# A minibinder against a large polyvalent protein associated domain-containing protein

The starting design is a helical minibinder of 92 residues that lays its second helix across the target, a large polyvalent protein associated domain-containing protein.

Target sequence, possibly a single domain: MSKKVWVYDPQSGGVRIPDKIKPIIRERILSHAKENYSGKYNRIDVRFRSKFCYIDAYIEPYVSPDYDPELFGGKSREERTEELRKFPTHLCRLRYFGDDNKWTMTYYSYGQMNYEPCYFDNGTWHGTPEEAFDSSSMYLDG

Starting binder: NILLDKLEDLVDQLLDIPDSSDNTLKLLKDIPMGHKVVFYDNKSKLSEEDQAIMSEVRDKFKEAIDIYKNGGKSYKEVVKNAFDTAKKIILQ

In silico complex, binder last:
């Protein structure tokens, strides 16, 4: 690898999330969801792995009025709806840098089937877990 | 126009996805999320003007999502109509 002077890259680096802050961060996210998005989800999952915090939602699924069972293996609309209730909707993944209020985020692109870089809604690369939830909350709308 | 070019590219990528996808509604939401991300070039913050345009464009795609959910128009028709509206916002 040729030597280059590294410029700021919000999608690299980070440090492992200390075990002691995980329940604190989870409660902040769950409380934020309860206060601001009540009725838009059935359950929020918060998972931690190394430097990453993953936020998923289980929501009431949207099934098109034009639903065609032949496209889904003969499943009735009700069977398809129940199946969809079991799959999480991915909101975002956060990266930790040693400050509970300073994370970068990615969103889950369903077109790319992968987490992709994202700005927070205010146009910055860093924010709080609550701001990341807000910035990916469009996926809760069905 | 940089904002328009990037939005158009994202819309074109999504219009190549077949209508038969059972994740169509989530795919529609990728457009406003991806439009925000297309400016990823190591900038620390988008300008105020870019943020305002982005917000208004995002609102038009949110409206498109609601139109699709209520039926009566195809995925591709909804996306093209929203893009045409967003183009006017960006070019005003």
């Amino acid at each position: 690898m040729s030597k280059k002077v590294w410029v700021y890259d919000p999608q690299s680096g980070g440090v492992r999330i200390p075990d002691k802050i995980k329940p604190i961060i989870r409660e902040r996210i769950l409380s934020h969801a309860k206060e601001n998005y009540s009725g838009k989800y059935n359950r929020i999952d918060v998972r931690f792995r190394s430097k990453f915090c993953y936020i998923d939602a289980y929501i009431e699924p949207y099934v098109s009025p034009d639903y065609d069972p032949e496209l889904f293996g003969g499943k009735s609309r009700e069977e398809r709806t129940e199946e969809l209730r079991k799959f999480p909707t991915h909101l975002c993944r956060l990266r930790y840098f040693g400050d509970d209020n300073k994370w970068t985020m990615t969103y889950y692109s369903y077109g790319q089937m992968n987490y992709e870089p994202c700005y927070f809604d205010n146009g910055t690369w860093h924010g709080t877990p609550e701001e990341a939830f807000d910035s990916s909350s469009m996926y809760l709308d069905g | 126009n940089i904002l328009l070019d990037k939005l158009e590219d994202l819309v074109d990528q999504l219009l190549d996805i077949p209508d038969s996808s059972d994740n169509t509604l989530k795919l529609l939401k990728d457009i406003p999320m991806g439009h925000k991300v297309v400016f990823y070039d190591n900038k620390s913050k988008l300008s105020e003007e870019d943020q305002a345009i982005m917000s208004e464009v995002r609102d038009k795609f949110k409206e498109a999502i609601d139109i699709y959910k209520n039926g009566g128009k195809s995925y591709k028709e909804v996306v093209k109509n929203a893009f045409d509206t967003a183009k006017k916002i960006i070019l005003q």

On helix 2, binder Asp30 hydrogen-bonds to target Ser109 and Tyr139, binder Met33 rests against target Tyr107 and Tyr139, and binder Lys36 forms a salt bridge with target Asp121. In the preceding loop, binder Asp22 pairs with target Arg80, while helix 3 adds contacts with target Tyr62 and Met138.

All structures and effects on binding here are computed, not measured. Each mutant is made from the incumbent, the best binder so far.

## The loop and helix 2

Q: What happens on mutating serine 20 to glycine and aspartate 22 to glutamate?

A: The mutant is a far better predicted binder and becomes the incumbent, carrying both mutations forward. Glu22 keeps the contacts with target Arg80 and Phe72, while Gly20 grazes the target loop around Asp66, where serine made no lasting contact. The binder shifts, and its Tyr40 gains packing on target Tyr119 and a hydrogen bond to the target Asp121 backbone. A more flexible loop and a longer acid may permit this seating, but neither mutation is tested alone.

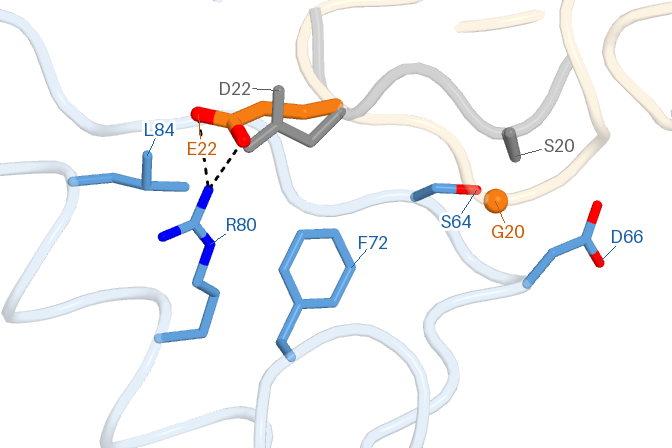
Serine 20 to glycine and aspartate 22 to glutamate, with old side chains gray, new ones orange, and target residues including Asp66, Phe72 and Arg80 blue. Dashes in these pictures mark polar contacts in a single prediction; the text follows the consensus of the predictions, so the two can differ.

Q: How does methionine 33 to valine fare?

A: It is predicted to impair binding severely. Valine still touches target Tyr107, Met138 and Tyr139, but the binder moves and its Tyr40 loses those newly gained contacts. A short, branched side chain probably cannot fill methionine's place without repositioning the helix.

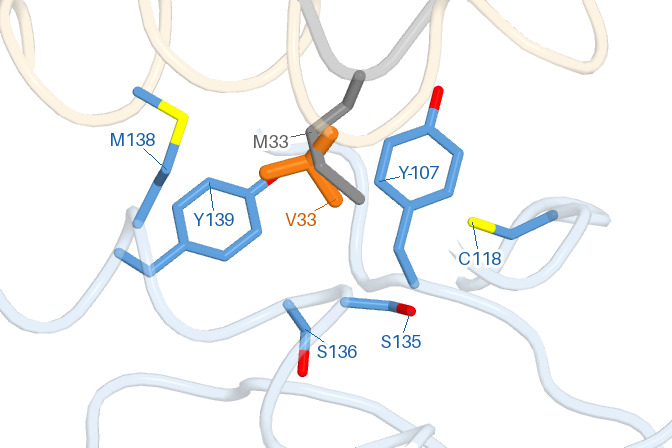
Methionine 33 to valine, with target Tyr107, Ser136, Met138 and Tyr139.

Q: What follows from lysine 26 to leucine with tyrosine 40 to leucine?

A: This mutant scores far below the incumbent. Leu26 stays against target Tyr110 but loses lysine's hydrogen bond to target Thr89. In a shifted pose, Leu40 lies on target Tyr119 and Trp125, giving up the loop from Asp121 to Gly123. Leucine's side chain cannot hydrogen-bond, though the pair does not reveal which loss matters.

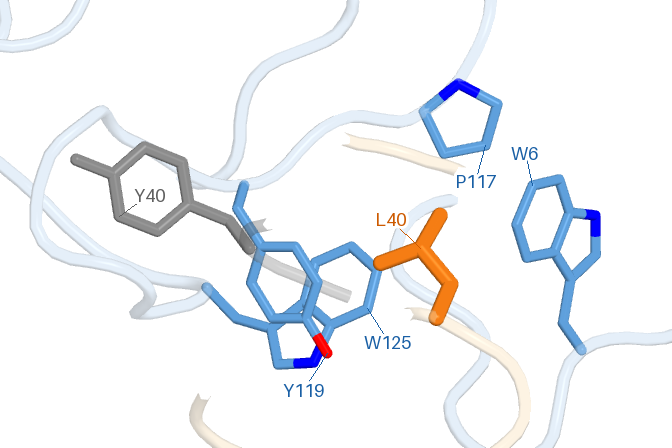
Tyrosine 40 to leucine near target Tyr119 and Trp125, with the old binder laid onto the new pose.

Q: What about lysine 26 to isoleucine with lysine 69 to histidine?

A: Together they are predicted to destabilize the complex greatly. Binder Lys26 hydrogen-bonds to target Thr89 in the incumbent, and binder Lys69 forms a salt bridge with target Asp141. Isoleucine and a mostly neutral histidine seem ill suited to those roles, but the mutant cannot be placed reliably, so its contacts are unknown.

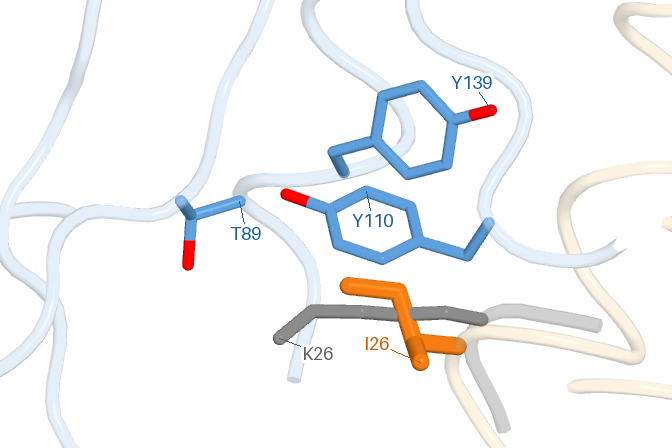
Lysine 26 to isoleucine, with target Thr89, Tyr110 and Tyr139.

Q: What does lysine 36 to aspartate do?

A: It gives a far poorer predicted binder, with no trustworthy pose. The lysine pairs with target Asp121 and hydrogen-bonds to the backbone of target Tyr119 and Ser135. Aspartate cannot donate those bonds and would probably repel the target's acid.

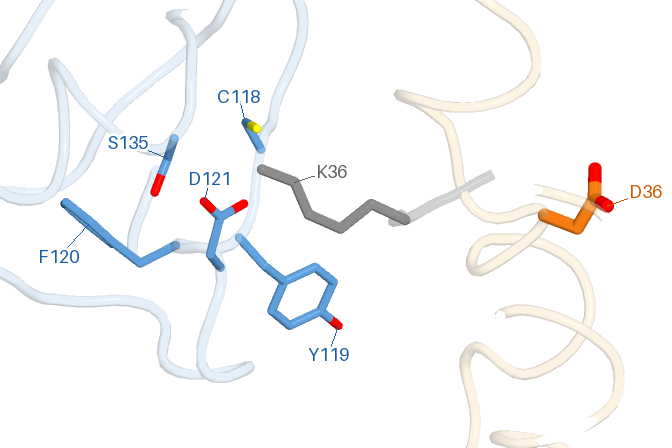
Lysine 36 to aspartate near target Tyr119, Asp121 and Ser135, with the mutant laid onto the incumbent's pose.

Q: And glutamate 22 to arginine?

A: The mutation is predicted to impair binding greatly. The salt bridge to target Arg80 gives way to two neighboring positive charges, packing on target Phe72 disappears, and the pose shifts. This site appears to want an acid.

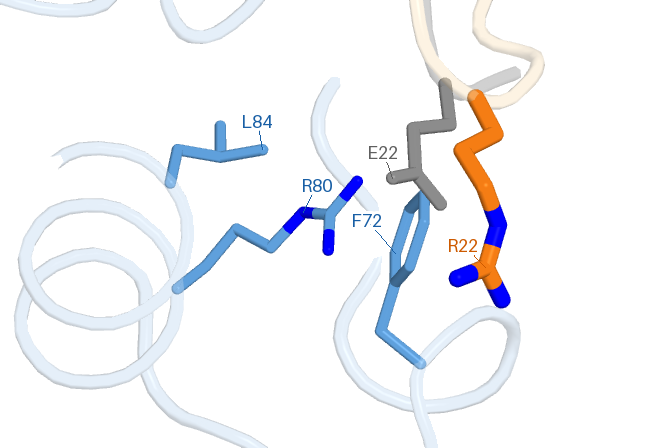
Glutamate 22 to arginine, with target Phe72, Arg80 and Leu84.

Q: How does tyrosine 40 to phenylalanine compare?

A: It scores below the incumbent. Without the hydroxyl, the hydrogen bond to the target Asp121 backbone is gone, the binder shifts, and the ring only brushes target Val5 and Tyr119. The hydroxyl seems to hold the ring where it can pack.

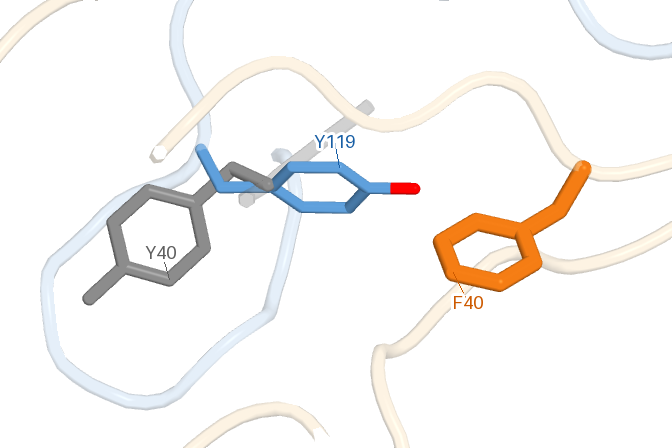
Tyrosine 40 to phenylalanine near target Tyr119, with the old binder laid onto the new pose.

Q: What comes of aspartate 41 to serine with arginine 58 to lysine?

A: The pair is predicted to destabilize the complex. Ser41 touches target Trp6 in place of aspartate's hydrogen bond and packing with target Tyr119. Lys58 gains a salt bridge to target Asp121, but binder Lys36 and Tyr40 each lose a bond to the target backbone. These losses may outweigh the gain, and neither mutation can be singled out.

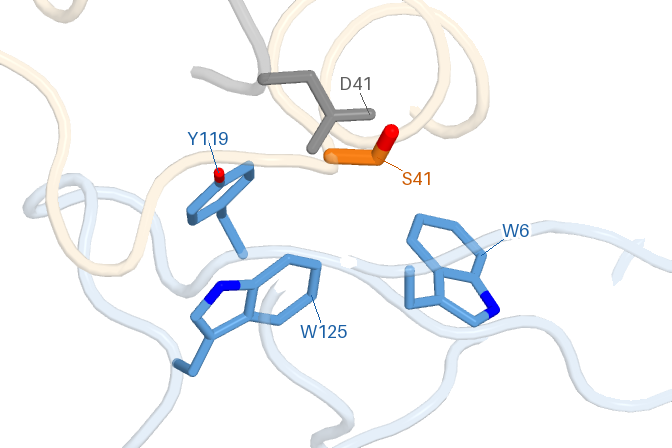
Aspartate 41 to serine, with target Trp6, Tyr119 and Trp125.

## Helix 2 and its neighbors

Q: What is the effect of glycine 34 to alanine?

A: It is predicted to improve binding greatly, and this mutant becomes the incumbent. Alanine, like glycine, only grazes target Tyr107, so direct contact does not explain the gain. Helix 1, however, now engages: binder Lys6 pairs with target Glu116, binder Asp9 hydrogen-bonds to target Gln112, and binder Leu10 meets target Gly111. Alanine favors helices more than glycine does and may steady this arrangement.

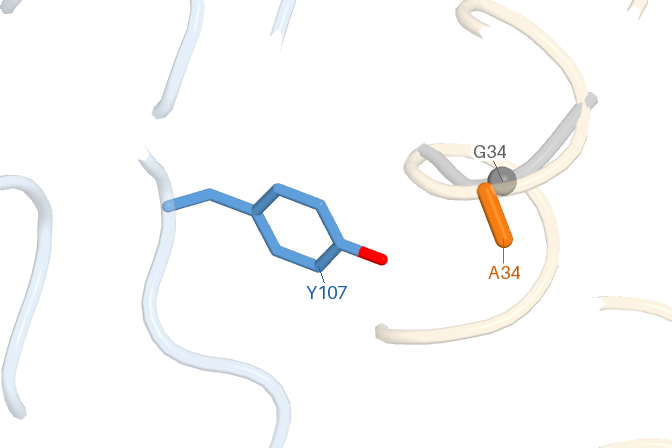
Glycine 34 to alanine, with target Tyr107.

Q: How do lysine 43 to arginine and valine 57 to alanine fare?

A: The mutant scores about level with the incumbent, which stays. Arg43 merely skims target Asn122 and Gly123, where lysine had no steady contact, and binder position 57 remains off the interface.

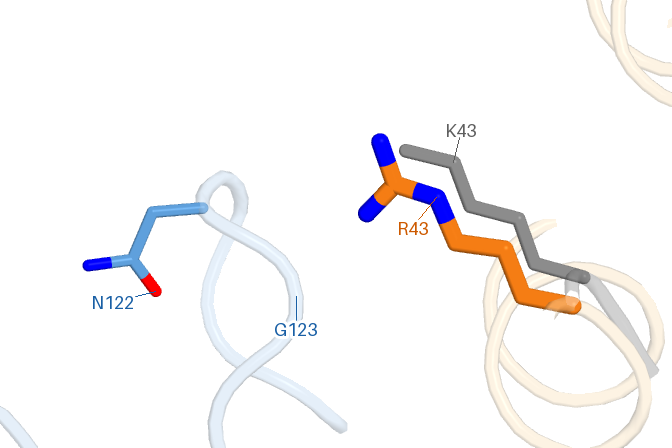
Lysine 43 to arginine, with target Asn122 and Gly123.

Q: What about serine 44 to lysine?

A: Predicted binding is essentially unchanged, and the mutation is not kept. Neither side chain holds a contact with the target, so the added charge presumably finds no partner.

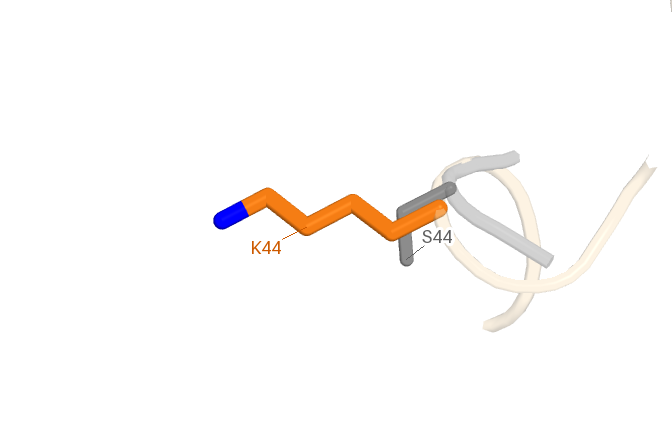
Serine 44 to lysine, with no target residue near enough to draw.

Q: What follows from lysine 29 to proline with aspartate 41 to serine?

A: This is a comparable predicted binder, and the incumbent stands. Pro29 retains packing on target Met138 and Tyr139 but loses lysine's bonds to the target backbone. Ser41 this time preserves the hydrogen bond to target Tyr119. Proline often disrupts helices, but may be tolerated here because it sits early in helix 2.

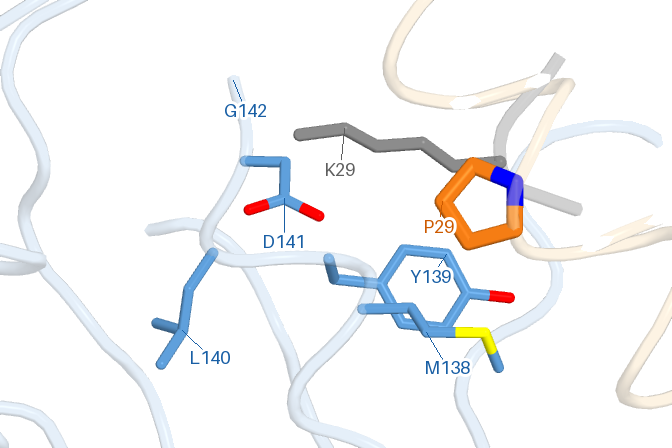
Lysine 29 to proline, with target Met138, Tyr139 and Asp141.

Q: What do lysine 6 to arginine and methionine 33 to phenylalanine do?

A: They yield a poorer predicted binder. Arg6 keeps the salt bridge to target Glu116, and Phe33 keeps methionine's partners while adding target Ser135. The contacts do not explain the decline. A rigid ring may fit less well than methionine, but that mutation is not isolated.

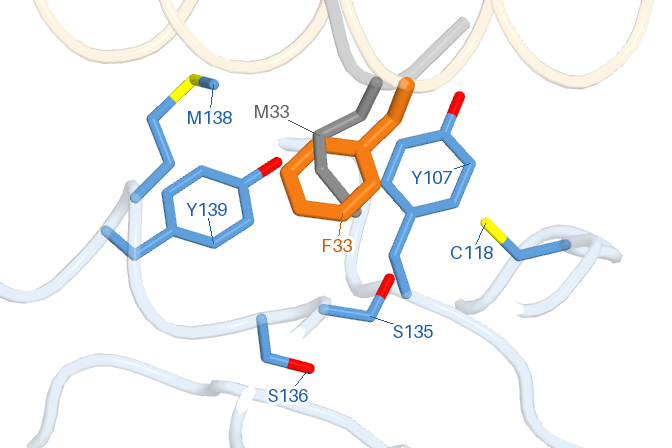
Methionine 33 to phenylalanine, with target Tyr107, Ser135, Ser136 and Tyr139.

Q: And lysine 26 to tyrosine with aspartate 30 to leucine?

A: The mutant scores far below the incumbent. Tyr26 still rests on target Tyr110. Leu30 packs against target Tyr107 and Tyr139 but forfeits aspartate's hydrogen bonds to target Ser109, Tyr139 and the backbone of Tyr110 and Gly111. Helix 1 also loses contacts. The missing polar network is the likelier cause, though both mutations could contribute.

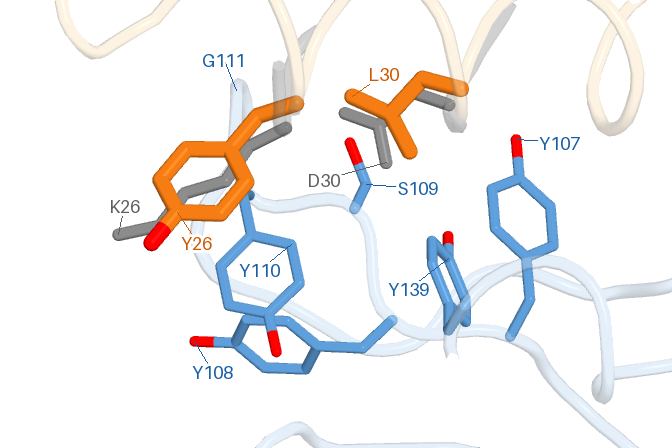
Aspartate 30 to leucine and lysine 26 to tyrosine, with target Tyr107, Ser109, Tyr110 and Tyr139.

## Helices 4, 1 and 2

Q: How does alanine 82 to leucine compare?

A: It is predicted neither to stabilize nor to destabilize the complex appreciably, and is not kept. This helix 4 position makes no lasting target contact with either side chain.

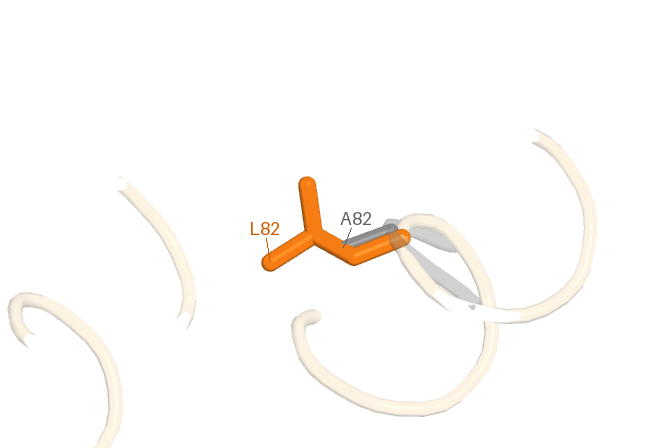
Alanine 82 to leucine, with no target residue near enough to draw.

Q: What happens with aspartate 9 to threonine and lysine 26 to leucine?

A: The mutant scores about the same, leaving the incumbent in place. Thr9 loses the hydrogen bond to target Gln112, and Leu26 keeps the packing on target Tyr110. This tolerance points toward binder position 40 as the trouble in the earlier double leucine mutant, although the incumbent has since changed.

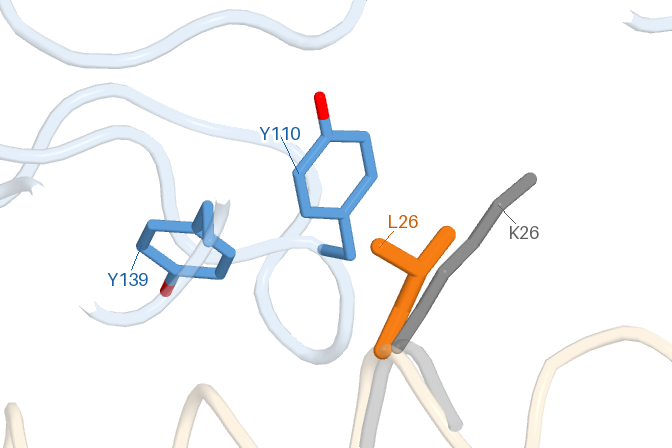
Lysine 26 to leucine, with target Tyr110 and Tyr139.

## The whole interface

The best design carries serine 20 to glycine, aspartate 22 to glutamate and glycine 34 to alanine. It is a far better predicted binder than the start, with a confidently modelled interface.

Final binder: NILLDKLEDLVDQLLDIPDGSENTLKLLKDIPMAHKVVFYDNKSKLSEEDQAIMSEVRDKFKEAIDIYKNGGKSYKEVVKNAFDTAKKIILQ

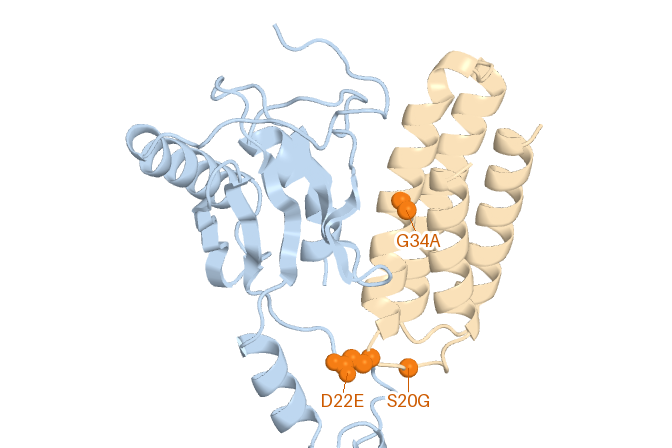
The final complex, with the target pale blue, the binder pale orange and side chains that differ from the start as orange spheres.

The predictions favor an interface carried by binder helix 2. It offers Asp30 to the hydrogen-bond donors around target Ser109, flexible Met33 to target Tyr107 and Tyr139, positive Lys36 to target Asp121, and the ring and hydroxyl of Tyr40 to the target loop from Tyr119 to Gly123. They also favor alanine over glycine at binder position 34, and a loop combining Gly20 with an acidic Glu22 facing target Arg80.

Binder positions 43, 44, 57 and 82 tolerate the mutations tried, as do 9, 26, 29 and 41 in some combinations. The predictions argue against reversing the charge at 22 or 36, putting valine at 33 or removing the hydroxyl at 40. Less certainly, since the evidence comes from paired mutations, they also disfavor leucine at 30 and phenylalanine at 33.